Side-chain requirements for a nanobody against a DUF551 domain-containing protein

This site on the DUF551 domain-containing protein of Actinobacillus pleuropneumoniae mixes aromatic, aliphatic and charged side chains across strands and loops. A binder must cover nonpolar surface while supplying partners for the polar groups it removes from water.

Target sequence: MEVMMNNSKQHNLKKLIPFDADLAIRHRLKCQLRNGDTAYCLYQATNPLVESDSIIGVHFFDDGTETPIHWGANGQWNRISSDGEMLEYRYDIIGMFPGEINNHDWIQVKEQLPTEQGYYLGYSPYWENPYEILQYDEDLGGFLDYQDEITHWQPLTKPPQD

Starting nanobody (VHH): EVQLVESGGGLVQPGGSLRLSCAASGFTFSSYEMSWVRQAPGKGLEWVATIDQKGKEKDYVDSVKGRFTISRDNAKKSLYLQMNSLRAEDTAVYYCAKIGPGGGYFDSRGQGTLVTVSS

The two are predicted to dock like this:
């Protein structure tokens, strides 16, 4: 039995992807704060009264309690310095965890590529059979075949258990 | 209505100590980071210290590090500033300030308490 047909990689639990507020909100992605806490972004204001209140979310403390929190549009929590300069702060969003992607939800290649080595279901409207199992190479940062033709992808369903 | 009432200021000699207090009401005190800011005569506001909601993370302006300690008591809805090794340049009106939910501004402050460090 080929390992890739029946296995999922299990080594990416701490891998962060760059923060993107639209993706974090739309896909309910867990965000990593600089101090080690986590958060979720829930809403992004179109016309915030102040820039530091552009993103609204929930901060989870290490004891499991939670509180509302806001950030600037780039995930920064504004620290007030003596000269007004924005500085790195403990509540800055420093990245987000890849979500648990539902195998029914297609991901556009132009928005996001996989972050793990392995096999994925690909889609192209240009193919006679529009579905194909494709190999993604994490070290090369792309799908090995059909990179320019693929429009969408999703993870494979876990193999049957029992 | 948010209210912040500072106390504990006074006249002290250089090298002395004071402890400032701030009584908070009208908001969920434990949900917000709190700061001390000060205004020396003829100068603008200067940030002094900030403490997180749990009282775990504390930040200070460089000029007071090692001399001042910020603390809070969420059960008493109170914020404190222990000031040791006071210097003449610490002379100012000290304000307790509530930080907005995303940082970057103070959305409330009290009337202040005067600290004078003089021989």
């Amino acid at each position: 039995m080929e390992v890739m047909m029946n296995n999922s990689k299990q080594h990416n639990l701490k891998k962060l992807i760059p923060f993107d507020a639209d993706l974090a909100i739309r896909h309910r992605l867990k965000c990593q704060l600089r101090n080690g806490d986590t958060a979720y972004c829930l809403y992004q204001a179109t016309n915030p009264l102040v820039e530091s209140d552009s993103i609204i979310g929930v901060h989870f403390f290490d004891d499991g309690t939670e509180t509302p929190i806001h950030w600037g549009a780039n995930g920064q929590w504004n620290r007030i310095s003596s000269d007004g300069e924005m500085l790195e702060y403990r509540y800055d969003i420093i990245g987000m965890f890849p979500g648990e992607i539902n195998n029914h939800d297609w991901i556009q290649v132009k928005e996001q590529l996989p972050t793990e080595q392995g096999y994925y279901l690909g889609y192209s409207p240009y193919w006679e059979n529009p579905y194909e199992i494709l190999q993604y190479d994490e070290d090369l940062g792309g799908f090995l075949d059909y990179q320019d033709e693929i429009t969408h992808w999703q993870p494979l369903t876990k193999p049957p258990q029992d | 209505e948010v209210q912040l009432v500072e106390s504990g200021g006074g006249l002290v000699q250089p090298g002395g100590s004071l402890r400032l207090s701030c009584a908070a009401s009208g908001f969920t005190f434990s949900s917000y980071e709190m700061s001390w800011v000060r205004q020396a005569p003829g100068k603008g506001l200067e940030w002094v210290a900030t403490i997180d909601q749990k009282g775990k993370e504390k930040d200070y302006v460089d000029s007071v590090k090692g001399r001042f300690t910020i603390s809070r008591d969420n059960a008493k809805k109170s914020l404190y500033l222990q000031m040791n090794s006071l210097r003449a340049e610490d002379t100012a009106v000290y304000y307790c300030a509530k930080i907005g939910p995303g940082g970057g501004y103070f959305d409330s402050r009290g009337q202040g308490t005067l600290v004078t460090v003089s021989s």

Residues are numbered sequentially along each chain, without an antibody scheme. All structures and outcomes are computed rather than measured, with each swap judged from a prediction of the interface. Every swap is in the binder, and each variant is compared with the parent sequence, the best design up to that point.

(1) G104→S adds a side chain to a CDR3 glycine whose backbone hydrogen-bonds to that of target N78. The variant is predicted to bind more weakly and is dropped. It cannot be placed reliably on the target, so a need for glycine's small size or flexibility is only an inference.

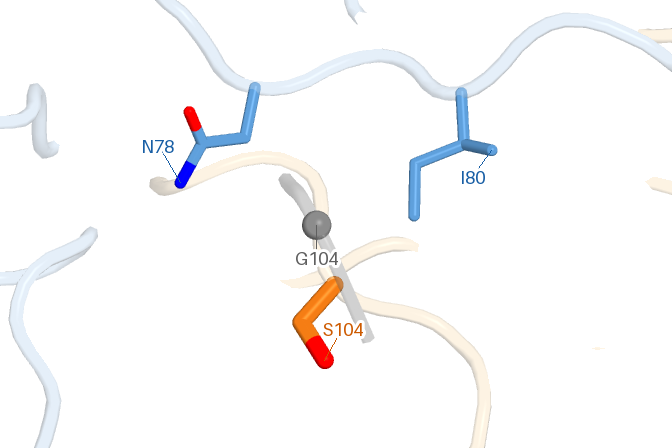
G104→S beside target N78 and I80, with the old side chain in gray, the new one in orange and target residues in blue. These views use one predicted model apiece and draw its polar contacts as dashes; only those that persist from model to model count as bonds in the text.

(2) G100→W puts a large ring on a CDR3 residue that only grazes target W77. Predicted binding is about the same, and the parent sequence stands. The tryptophan hydrogen-bonds to target D53, and binder E57 gains a hydrogen bond to target N35 and a salt bridge to target R90. Contacts lost by binder G103, Y105 and F106 may cancel these gains.

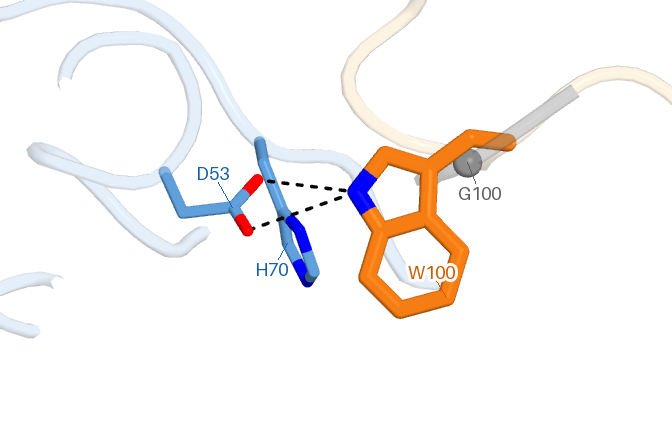
G100→W with target D53 and H70.

(3) G102→R replaces a CDR3 glycine whose backbone hydrogen-bonds to target D53 and to the backbone of target N78. A weaker binder is expected, so glycine stays. No dependable arrangement of the complex emerges; possibly the loop lies too close to the target here to admit arginine.

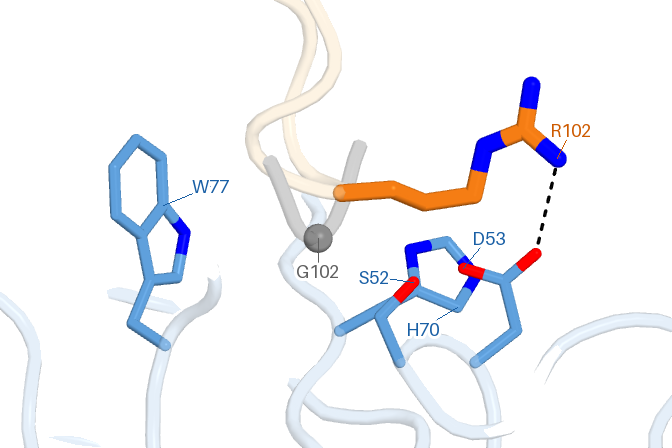
G102→R among target S52, D53, H70 and W77.

(4) P101→L changes a CDR3 proline that rests against target H70 and makes a backbone hydrogen bond to target W77. This variant is predicted to bind far more tightly and becomes the parent sequence. Leucine keeps that bond, spreads across target P68, I69 and H70, and pairs its backbone with that of H70. Binder Y105 trades target V50 and D53 for I80, and binder G103 loses its bond to target S52. The gain probably reflects both wider nonpolar contact and a backbone NH, which proline lacks.

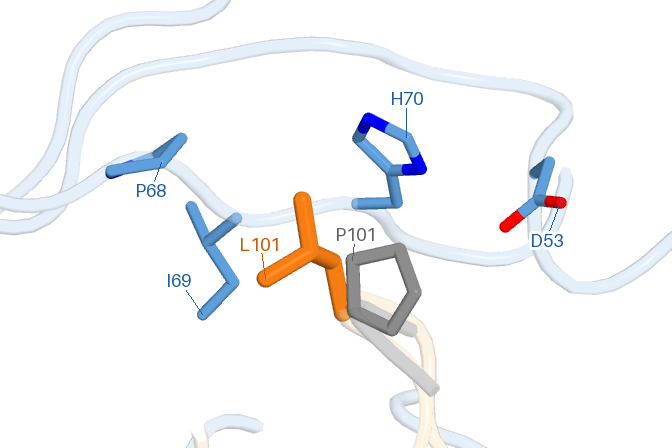
P101→L with target D53, P68, I69 and H70.

(5) E33→S shortens a CDR1 glutamate that forms a salt bridge with target R90 and both contacts and hydrogen-bonds to target Y89 and Y91. The prediction is for weaker binding, and the swap is discarded. Serine holds no consistent contact with the target, presumably because it lacks the reach and charge to engage this cluster.

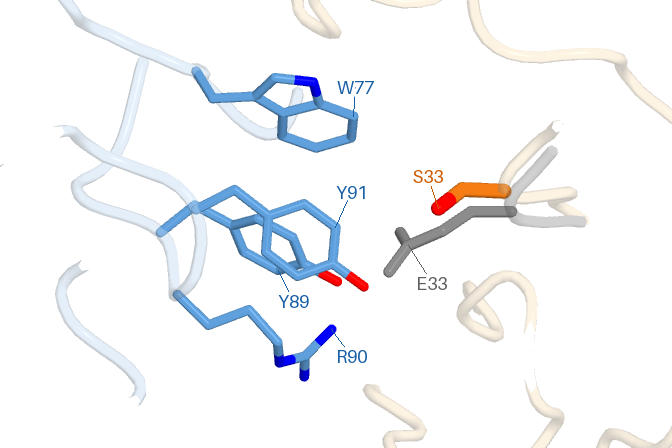
E33→S with target W77, Y89, R90 and Y91.

(6) G103→R alters a CDR3 glycine that lightly brushes target S52, W77 and N78. The result is expected to be a much weaker binder, leaving the parent sequence unchanged. Its position on the target is too uncertain for contacts to be assigned, though crowding or distortion of the glycine-rich loop is a plausible cause.

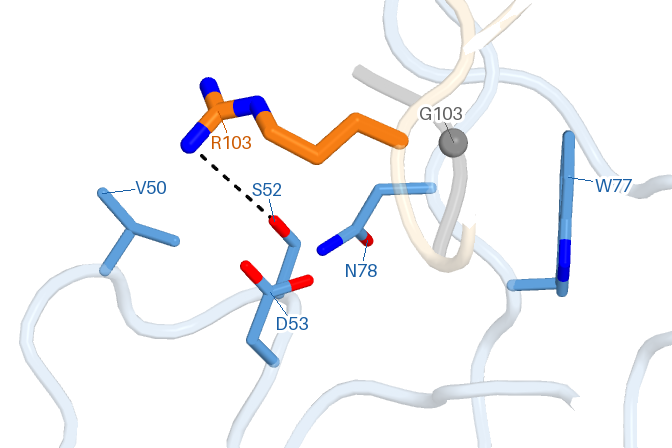
G103→R near target V50, S52, D53, W77 and N78.

(7) S31→D introduces an acid at a CDR1 position lying against target P68. Binding is predicted to be essentially unchanged, and serine is kept. Aspartate preserves that contact and adds a hydrogen bond to target T67, which may only repay the cost of stripping water from the carboxylate.

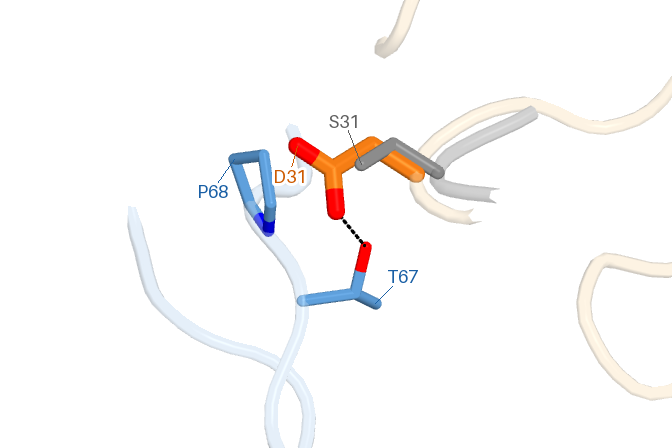
S31→D beside target T67 and P68.

(8) F106→Y adds a hydroxyl to a CDR3 ring that has no persistent target contact in the parent sequence. The variant is expected to be a stronger binder, and the swap is carried forward. Tyrosine settles against target I80, while binder Y105 leaves that residue and returns to target V50 and D53. Binder G103 also regains its backbone bond to target S52. Since the hydroxyl has no evident partner on the target, the benefit may come from better seating of the whole loop.

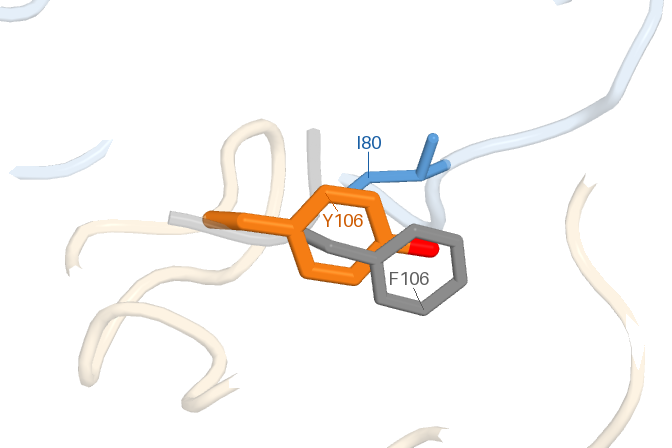
F106→Y next to target I80.

(9) L101→T places a shorter, polar side chain where leucine covers target P68, I69 and H70 and makes backbone bonds to target H70 and W77. Predicted binding is far weaker, so leucine remains. Threonine keeps both backbone bonds and adds a hydrogen bond to target H70, but its packing shrinks to P68 alone, and binder S31, G103 and Y106 lose contacts. This suggests that backbone pairing is insufficient without leucine's nonpolar bulk.

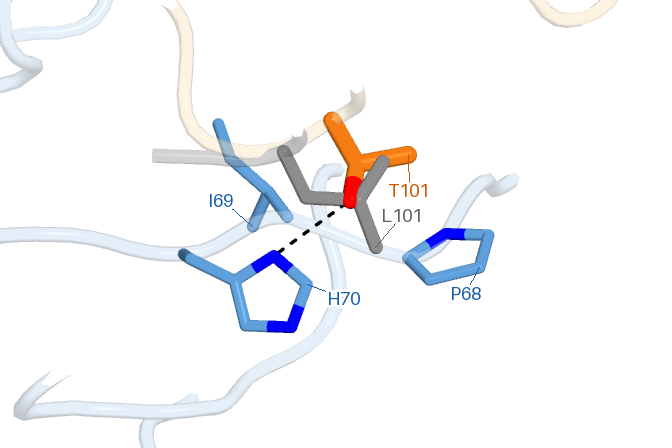
L101→T with target P68, I69 and H70.

(10) D52→E lengthens a CDR2 acid in marginal contact with target R90 and Y91. Little changes in predicted affinity, and the swap is not adopted. Glutamate lies along target R90 without forming a salt bridge. Binder E33 and D59 already pair with that arginine, which may leave little for another acid to add.

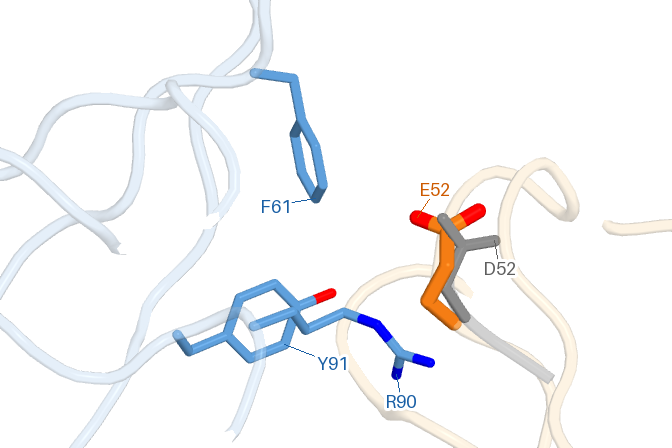
D52→E near target F61, R90 and Y91.

(11) Y105→R exchanges a CDR3 tyrosine that leans on target V50 and hydrogen-bonds to target D53. The variant is predicted to bind more weakly and is set aside. Arginine still reaches target V50 but forms neither a hydrogen bond nor a salt bridge with D53. Opposite charge apparently cannot substitute for the geometry of the ring and its hydroxyl.

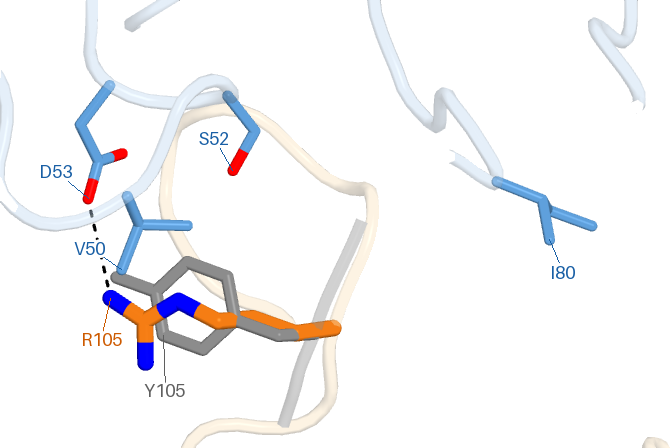
Y105→R with target V50, S52, D53 and I80.

(12) Q53→F replaces a CDR2 glutamine that contacts target F61 and hydrogen-bonds to target Y91. It is expected to give a weaker binder, so the parent sequence is retained. Phenylalanine touches target H59, F61, T67 and Y91, but the hydrogen bond disappears, and binder S31 and L101 lose contact with target P68 and I69, respectively. The broader packing seems not to compensate for these losses.

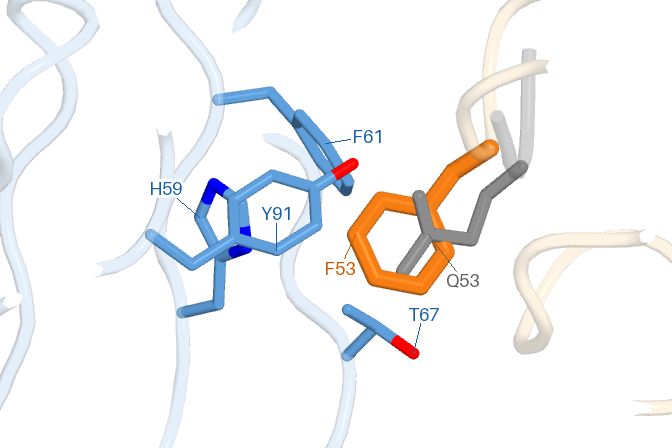
Q53→F among target H59, F61, T67 and Y91.

(13) G100→S gives a small polar side chain to the CDR3 glycine that skims target W77. Tighter binding is predicted, making this the new parent sequence. Serine only brushes target S52, D53 and W77, and binder G103 loses its bond to target S52, so the contacts do not explain the gain. Serine might restrain the loop without the rearrangement that accompanies tryptophan.

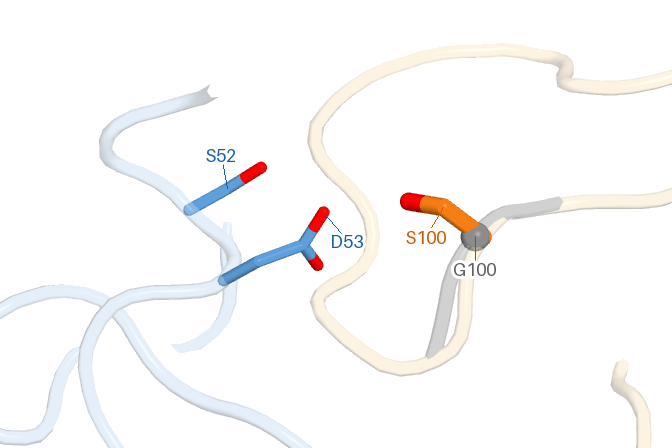
G100→S beside target S52 and D53.

(14) Y105→N substitutes a short amide for the ring that meets target V50 and hydrogen-bonds to target D53. This variant is expected to be a weaker binder, and tyrosine stays. Asparagine loses both interactions and scarcely reaches target I80. Taken with the arginine variant, this suggests that the position needs nonpolar contact and a well-placed hydrogen bond together.

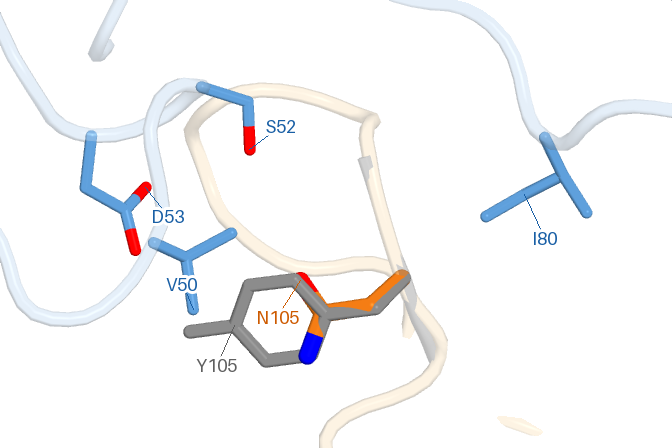
Y105→N with target V50, S52, D53 and I80.

(15) S31→D is now made in a parent sequence carrying S100 and Y106, where binder S31 still touches target P68. Predicted binding is again about level, and the swap is left out. Aspartate keeps that contact and bonds to target T67 through both side chain and backbone, while binder E33 loses its packing against target Y89. That loss, or competition from water, may offset the new bonds.

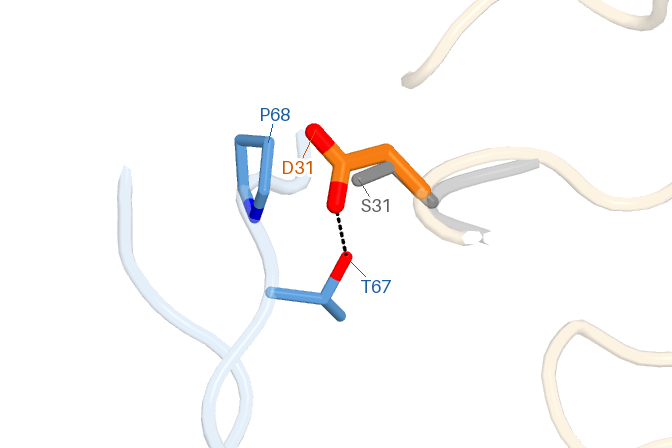
S31→D with target T67 and P68.

The best design overall is variant 13, which combines G100→S, P101→L and F106→Y, all in CDR3. It is predicted to bind far more tightly than the starting nanobody, with moderate confidence in the modelled interface.

Final sequence: EVQLVESGGGLVQPGGSLRLSCAASGFTFSSYEMSWVRQAPGKGLEWVATIDQKGKEKDYVDSVKGRFTISRDNAKKSLYLQMNSLRAEDTAVYYCAKISLGGGYYDSRGQGTLVTVSS

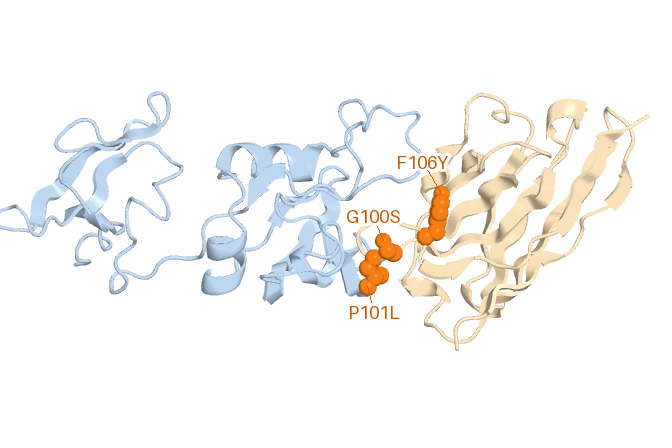
The whole final complex, with the target in pale blue, the binder in pale orange and the side chains that differ from the start as orange spheres.

The predictions favor a CDR3 with leucine at 101, covering target P68, I69 and H70 while pairing with the strand's backbone. They also favor a small serine at 100, glycines at 102 to 104 near target N78, a tyrosine at 105 spanning target V50 and D53, and another at 106 against target I80. Outside CDR3, they prefer glutamate at 33 for target Y89, R90 and Y91, and a hydrogen-bonding glutamine at 53. Binder K54, K56 and D59 form modelled salt bridges with target D63, D62 and R90, respectively, and binder I99 rests on target W77, although these positions are untested. Changes to avoid are side chains on the glycine run, a short polar residue at 33, 101 or 105, arginine at 105 and phenylalanine at 53. Extra contacts alone, such as those from aspartate at 31 or glutamate at 52, bring no predicted advantage.